The target was the S-phase kinase-associated protein 1 homolog from Tetrahymena thermophila.

Target sequence: MDKGSTKVKLLSLENEIIEVDEEVAKKSQLIKNMIEDTGTEDDIPIPNVKKEILLKILEYCEKHKNDNPPEIEKPLTTSNLSELVDPYDAKFIDIENLEQLFEIILAANYLDIKSLLDLACAKVATLIKNKTPDEIRKTFNIPNDFTPEEEAQIREENKWAEEATS

Starting nanobody sequence: EVQLVESGGGLVQPGGSLRLSCAASGRTEDINFMAWYRQAPGKGRELVAGIFIGGITIYADSVKGRFTISRDNAKNTLYLQMNSLRPEDTAVYYCVALLVALNWERSHKVEKGPYWGQGTLVTVSS

A model of the two together, with the target as the first chain:
């Protein structure tokens, strides 16, 4: 093979372009199917994934472009994920922000990246397994950290919706 | 919003089996995590078992090996097969669903849950 660095252009939710090697993008079965159907000349829309999350996922895909991570044991035998997966994957998914973890779960499911989906789900499972119902309720009900500007924007958007319904 | 309706509870002898069902309806495409919690009289709610959309499962240590959680995505139904039941399993069992709100254009509908069912009573007694 003389060159394996064909680039593809992915369009995020924000319609921002991310250029990535074709072999990295094909770790997503969804993207692989789209490339096989229409080729790589057109931009590939990924309308349900924010750029930030897509970049994070592509880091995972880059690391694993030439391998297949081992399946995670089910049911989980420990809350220490580093005992279940290789060190890179444990560090990659060591994310405190539960909202970001759930965004990764949804994106991995949408993009059909089974190994990443399993990794992210396992991380969330370790975070909730030893929690009381009150702790879990707090964990899942904590709102996004909105800036004052973001709160104002949400309030304005809700204002027009309230006027439309009344 | 998601509606959850549990069924399958009842009275059973020690060592017996029951199968709980939880039918989910409404905005079910966004459900990432479903679980069974239980609440015994005078106690708080505790996790029994949970399942993620990818098939990863978790179990409380007290039920591991006796209970099996599963999900039928086509029917949007969560199940809990309870075997080798003991008196300490007596509780109201609740179905729980968690949605993850992505940064979607319907921003005023950004709710993460959890959504709870009404509960179904399981009594394990001679």
């Amino acid at each position: 093979m003389d060159k394996g660095s064909t680039k593809v252009k992915l369009l995020s939710l924000e319609n921002e372009i991310i250029e990535v090697d074709e072999e990295v993008a094909k770790k997503s079965q969804l993207i692989k199917n789209m490339i096989e159907d229409t080729g790589t000349e057109d931009d590939i829309p990924i309308p349900n994934v924010k750029k930030e999350i897509l970049l994070k996922i592509l880091e995972y895909c880059e690391k694993h472009k030439n391998d297949n991570p081992p399946e995670i044991e089910k049911p989980l035998t420990t809350s220490n994920l580093s005992e279940l997966v290789d060190p890179y994957d444990a560090k990659f998914i060591d994310i405190e922000n539960l909202e970001q973890l759930f965004e990764i779960i949804l994106a991995a499911n949408y993009l059909d990246i089974k190994s990443l989906l399993d990794l992210a789900c396992a991380k969330v499972a370790t975070l909730i397994k030893n929690k009381t119902p009150d702790e879990i309720r707090k964990t899942f009900n904590i709102p996004n950290d909105f800036t004052p500007e973001e709160e104002a924007q949400i309030r304005e958007e809700n204002k027009w919706a309230e006027e439309a319904t009344s | 919003e998601v509606q959850l309706v549990e069924s399958g509870g009842g009275l059973v002898q020690p060592g017996g089996s029951l199968r709980l069902s939880c039918a989910a309806s409404g905005r079910t495409e966004d459900i990432n995590f479903m679980a069974w919690y239980r609440q015994a009289p005078g106690k708080g709610r505790e996790l029994v078992a949970g399942i993620f959309i990818g098939g990863i499962t978790i179990y409380a240590d007290s039920v591991k090996g006796r209970f099996t959680i599963s999900r039928d995505n086509a029917k949007n139904t969560l199940y809990l097969q309870m075997n080798s039941l003991r008196p300490e399993d007596t509780a109201v069992y609740y179905c729980v669903a968690l949605l993850v709100a992505l940064n979607w254009e319907r921003s005023h509908k950004v709710e993460k849950g959890p959504y709870w069912g009404q509960g179904t009573l399981v009594t394990v007694s001679s």

All structures and outcomes here came from prediction, not measurement.

## Mutant 1: position 54

The substitution p.Gly54Trp (numbered sequentially along the chain) made predicted binding far worse. In the parent, this CDR2 glycine hydrogen-bonded through its backbone to target Lys114. The mutant could not be placed reliably on the target, so its contacts were unknown, though the indole may have been too bulky for the site. The starting design remained the parent.

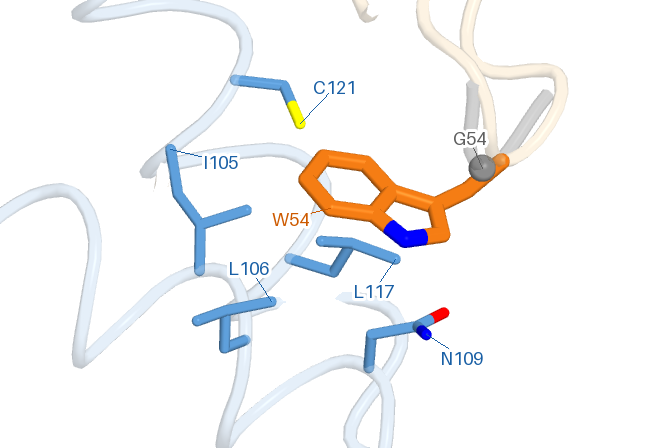
The p.Gly54Trp site, with the parent overlaid on the mutant pose, shows the old residue in gray, the new in orange, and target Ile105, Leu106, Asn109, Leu117 and Cys121 in blue. Each close-up shows one of several predicted models, with close polar atoms joined by dashes; the discussion ignores those that don't recur across predictions.

## Mutant 2: position 113

In the computational screen, p.Gly113Pro was predicted to leave binding about unchanged. This CDR3 glycine had no consistent partner, whereas proline lay against target Ile154 and Glu157. The pose shifted, bringing framework Gln39 and Arg45 to target Thr165 and Ala161 but separating binder Ile58 from target Ile128. The new contacts brought no evident net benefit, and the parent was kept.

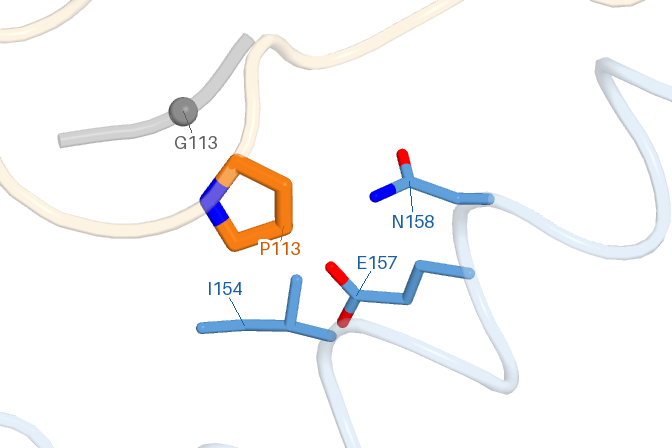
The p.Gly113Pro site is shown with target Ile154, Glu157 and Asn158, the parent overlaid on the mutant pose.

## Mutant 3: positions 52 and 56

As modelled, p.Phe52Val + p.Ile56His appeared to compromise binding. In CDR2, Phe52 had covered target Cys121, Val124 and Ala125, while valine reached Ala125 and Ile128. His56 kept isoleucine's packing against target Lys74 and Cys121, added Ile72 and Ala122, and hydrogen-bonded to Asp118. The pose moved, and binder Gly54 and Val100 lost target Lys114 and Phe102, respectively. Removing an aromatic ring from a hydrophobic helix face may have outweighed the polar gains, but neither substitution was tested alone. Both were dropped.

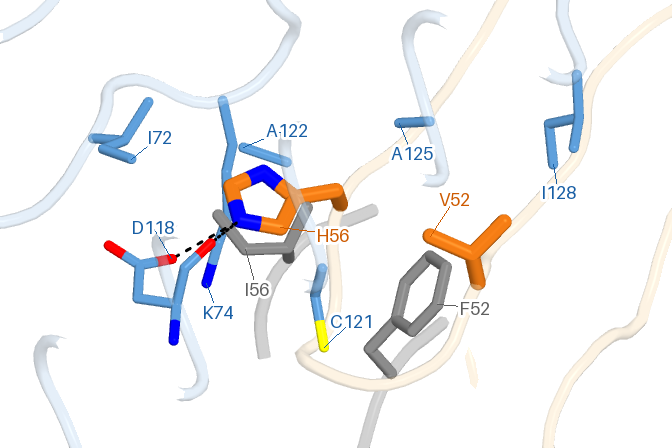
The p.Phe52Val + p.Ile56His sites are shown with target Ile72, Lys74, Asp118, Cys121, Ala122, Ala125 and Ile128.

## Mutant 4: position 107

With p.Ser107His, the binder was predicted to hold the target about as firmly as the parent did. The CDR3 serine had made no lasting contact, and the larger histidine reached target Leu13. In a shifted pose, framework Gln39 and Pro41 met the target's C-terminal region, while binder Ile53 left target Asn109. These changes may have cancelled out, and serine was retained.

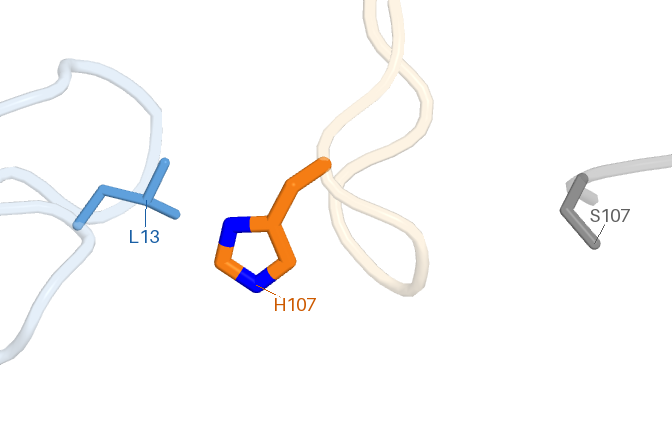
The p.Ser107His site is shown with target Leu13, the parent overlaid on the mutant pose.

## Mutant 5: position 114

The computed affinity of the p.Pro114Gln mutant was far higher than the parent's. Proline at this CDR3 position had no stable contact, whereas glutamine hydrogen-bonded to target Arg137. The binder also settled differently: its Ile56 gained target Ile72 and Leu76, and its Thr57 formed a backbone-to-backbone hydrogen bond with Leu76, although its Ile58 left target Ile128. The gain could have come from the new bonds, from lifting proline's backbone constraint, or both. This mutant became the parent.

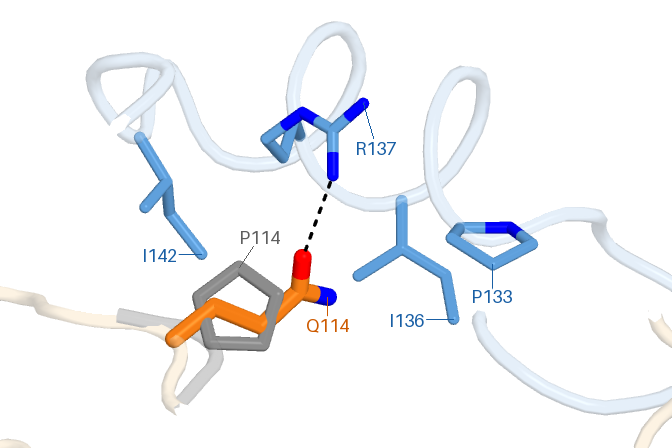
The p.Pro114Gln site is shown with target Pro133, Ile136, Arg137 and Ile142, the earlier binder overlaid on the mutant pose.

## Mutant 6: position 57

Once p.Thr57Tyr was introduced, predicted binding became neither tighter nor weaker. Tyrosine preserved this CDR2 residue's packing against target Pro75 and its backbone bond to Leu76, and also reached Lys74. Binder Gly54 and Val110 lost their bonds to target Lys114 and Glu99. The backbone at position 57 probably mattered more than the side chain. The substitution was not kept.

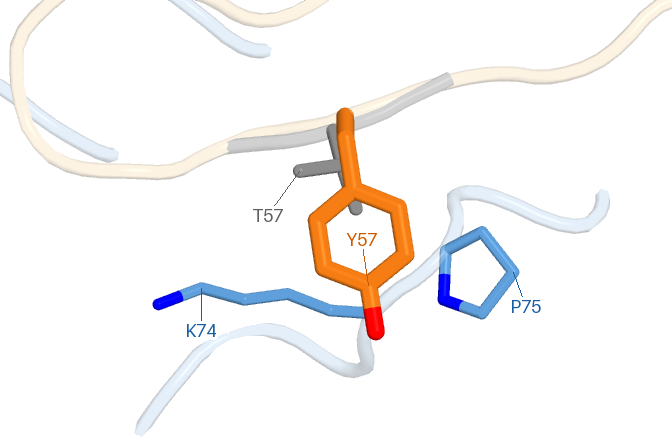
The p.Thr57Tyr site is shown with target Lys74 and Pro75.

## Mutant 7: position 108

For p.His108Gly, modelled binding held roughly steady. The CDR3 histidine had rested against target Leu13, and glycine replaced that contact with a backbone hydrogen bond to target Lys50. Binder Tyr115 gained target Asp145, while binder Lys112 lost target Phe140. The imidazole seemed dispensable, but the parent stayed unchanged.

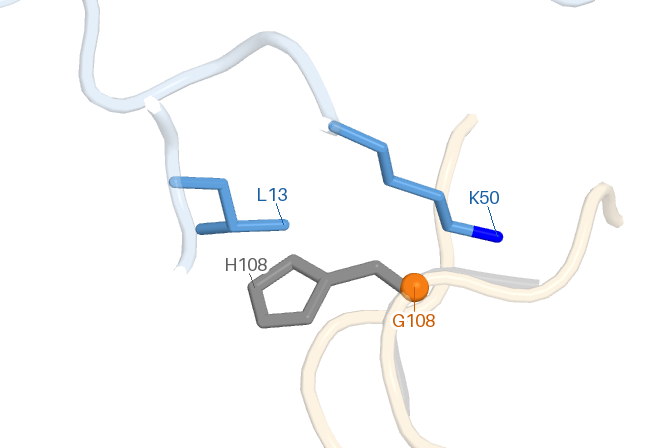
The p.His108Gly site is shown with target Leu13 and Lys50.

## Mutant 8: positions 100 and 113

In the screen, p.Val100Glu + p.Gly113Trp was predicted to weaken binding greatly. Both CDR3 positions kept their neighbours: residue 100 lay against target Phe102 and Leu106, and residue 113 only grazed target Ile142. In CDR2, however, Phe52 lost target Ile128, and Gly54 and Thr57 lost their backbone bonds. Forcing a carboxylate to shed water against a hydrophobic patch was a plausible cause, though the bulky tryptophan could also have contributed. Neither was carried forward.

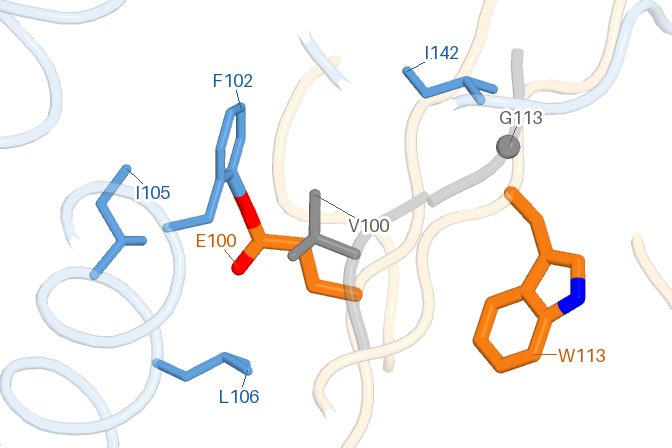
The p.Val100Glu + p.Gly113Trp sites are shown with target Phe102, Ile105, Leu106 and Ile142.

## Mutant 9: positions 54 and 114

According to the predictions, p.Gly54Ser + p.Gln114Leu appeared to boost binding. Ser54 kept the backbone bond to target Lys114, nestled against Leu117, Asp118 and Cys121, and hydrogen-bonded to Asp118. Nearby, binder Ile53 gained target Leu117, while binder Ile56 gave up Asp118 and Cys121. In CDR3, Leu114 lost glutamine's bond to target Arg137 and merely brushed Ile142 and Asp145.

A small polar residue seemed to suit the site beside Asp118, but the two effects were not separated. The result also suggested that removing proline, more than bonding to Arg137, had mattered in mutant 5. The double mutant became the parent.

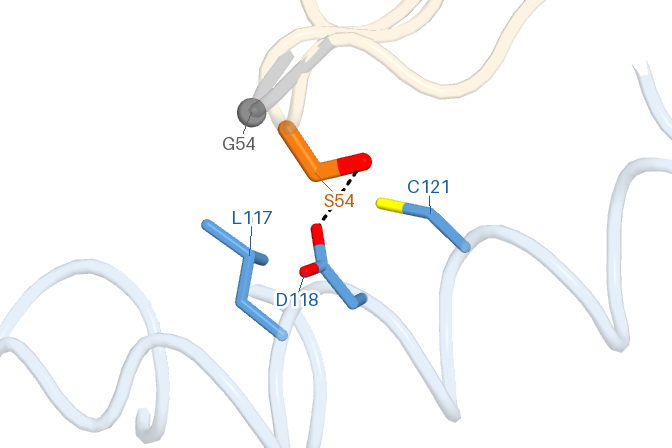
The p.Gly54Ser site is shown with target Leu117, Asp118 and Cys121.

## Mutant 10: positions 56 and 104

With p.Ile56Val + p.Trp104Glu, the modelled binder held the target about as firmly as before. Ile56 had touched target Ile72, Lys74, Leu76 and Ala122, of which the shorter valine kept only Leu76. In CDR3, Glu104 lost tryptophan's contact with target Asn48. New framework interactions, including a salt bridge from Arg45 to target Glu151, may have compensated. The pair was not adopted.

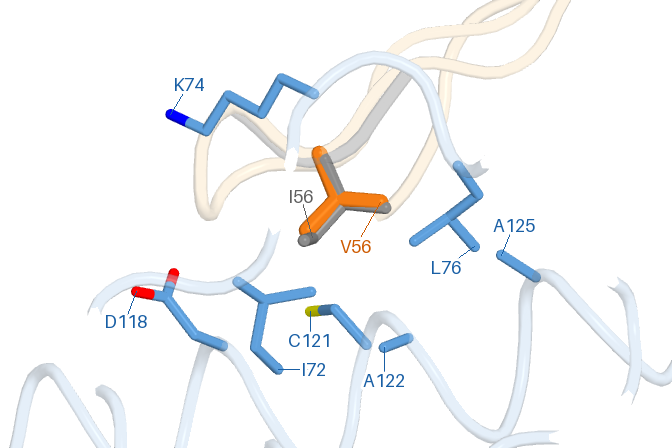
The p.Ile56Val site is shown with target Ile72, Lys74, Leu76, Asp118, Cys121, Ala122 and Ala125.

## Mutant 11: positions 108 and 112

The expected affinity of the p.His108Leu + p.Lys112Ala mutant was lower than the parent's. Within CDR3, Leu108 still touched target Leu13. Lys112 had formed a salt bridge with target Glu99 and lain along Phe102, Phe140 and Ile142, whereas alanine reached only Ile142. Binder Val110 also lost its backbone bond to Glu99. Because position 108 had tolerated glycine, losing lysine's charge and long aliphatic chain was the likelier cause, though it was not isolated. The parent was retained.

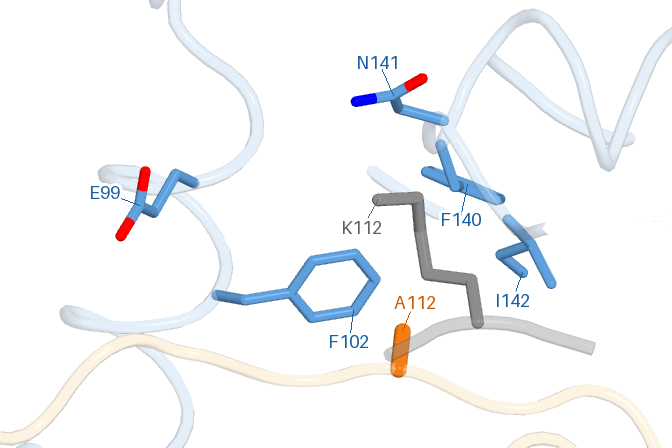
The p.Lys112Ala site is shown with target Glu99, Phe102, Phe140, Asn141 and Ile142.

## Mutant 12: position 104

Once p.Trp104Glu was introduced alone, the binder was predicted to be neither tighter nor weaker. Contact with target Asn48 again disappeared, and glutamate found no regular partner. Binder His108 and Val110 left target Leu13 and Glu99, while the framework gained contacts near the target's C-terminus. As in mutant 10, the tryptophan seemed to contribute little. The substitution was set aside.

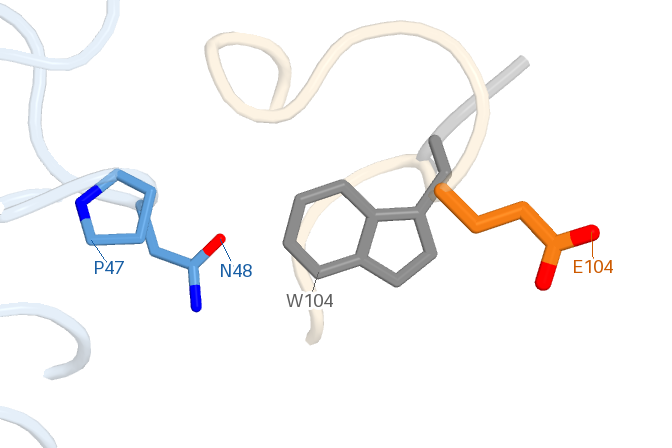
The p.Trp104Glu site is shown with target Pro47 and Asn48.

## Mutant 13: position 54

In the case of p.Ser54Arg, computed binding worsened. Arginine formed a salt bridge with target Asp118 but lost serine's contact with Cys121, and its backbone bond went to target Lys74 instead of Lys114. Binder Ile56 moved from target Ile72 and Lys74 to Asp118 and Cys121, and binder Phe52 lost target Ile128. Taken with the tryptophan result, this suggested that small size mattered more here than complementary charge. Serine stayed.

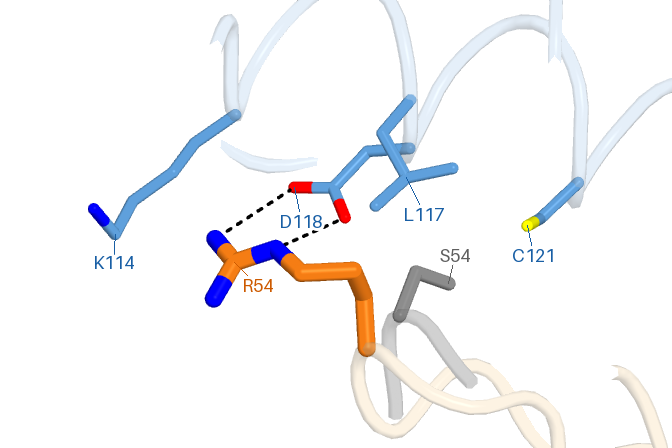
The p.Ser54Arg site is shown with target Lys114, Leu117, Asp118 and Cys121.

## Mutant 14: position 32

The screen predicted that p.Asn32Leu would strengthen binding slightly. The CDR1 asparagine had only skimmed target Ile105, whereas leucine packed against both Ile105 and Phe102. A nonpolar side chain probably suited this hydrophobic surface better, although binder Leu98 lost its own contact with Phe102, which may have limited the gain. The substitution was kept.

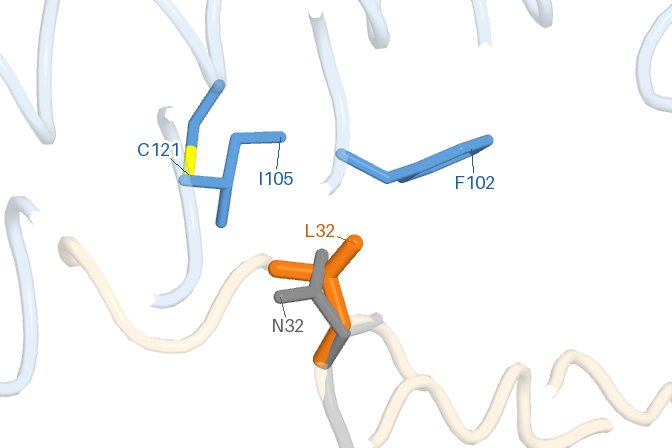
The p.Asn32Leu site is shown with target Phe102, Ile105 and Cys121.

## What the predictions favored

The best design carried p.Asn32Leu + p.Gly54Ser + p.Pro114Leu. Its interface was modelled with confidence, and its predicted binding was far better than that of the starting design.

Final sequence: EVQLVESGGGLVQPGGSLRLSCAASGRTEDILFMAWYRQAPGKGRELVAGIFISGITIYADSVKGRFTISRDNAKNTLYLQMNSLRPEDTAVYYCVALLVALNWERSHKVEKGLYWGQGTLVTVSS

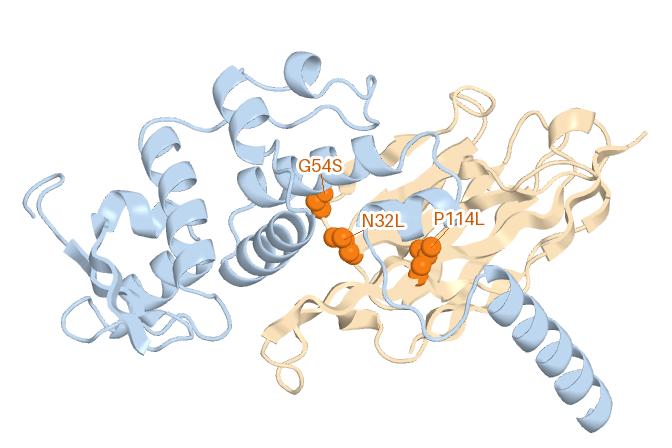
The whole complex is shown with the target in pale blue, the binder in pale orange, and the p.Asn32Leu + p.Gly54Ser + p.Pro114Leu side chains as orange spheres.

The predictions favored hydrophobic cover on the target's helices: binder Leu32, Val100 and Leu102 over target Phe102, Ile105 and Leu106, and binder Phe52, aided by Phe33, over the face from Cys121 to Ile128. In CDR2, they favored a small residue such as serine at 54, an aliphatic one at 56, and a backbone at 57 paired with target Leu76. In CDR3, they favored a long, positive side chain at 112 near target Glu99 and Phe102, and glutamine or leucine over proline at 114. The preferences at 52, 56, 100 and 112 rested on double mutants.

Binder positions 57, 104, 107 and 108 tolerated change without benefit, and extra framework contacts with the target's C-terminal region did not track predicted binding. The changes to avoid were bulk at 54, proline at 114 and, less certainly, a negative charge at 100 or smaller side chains at 52 and 112.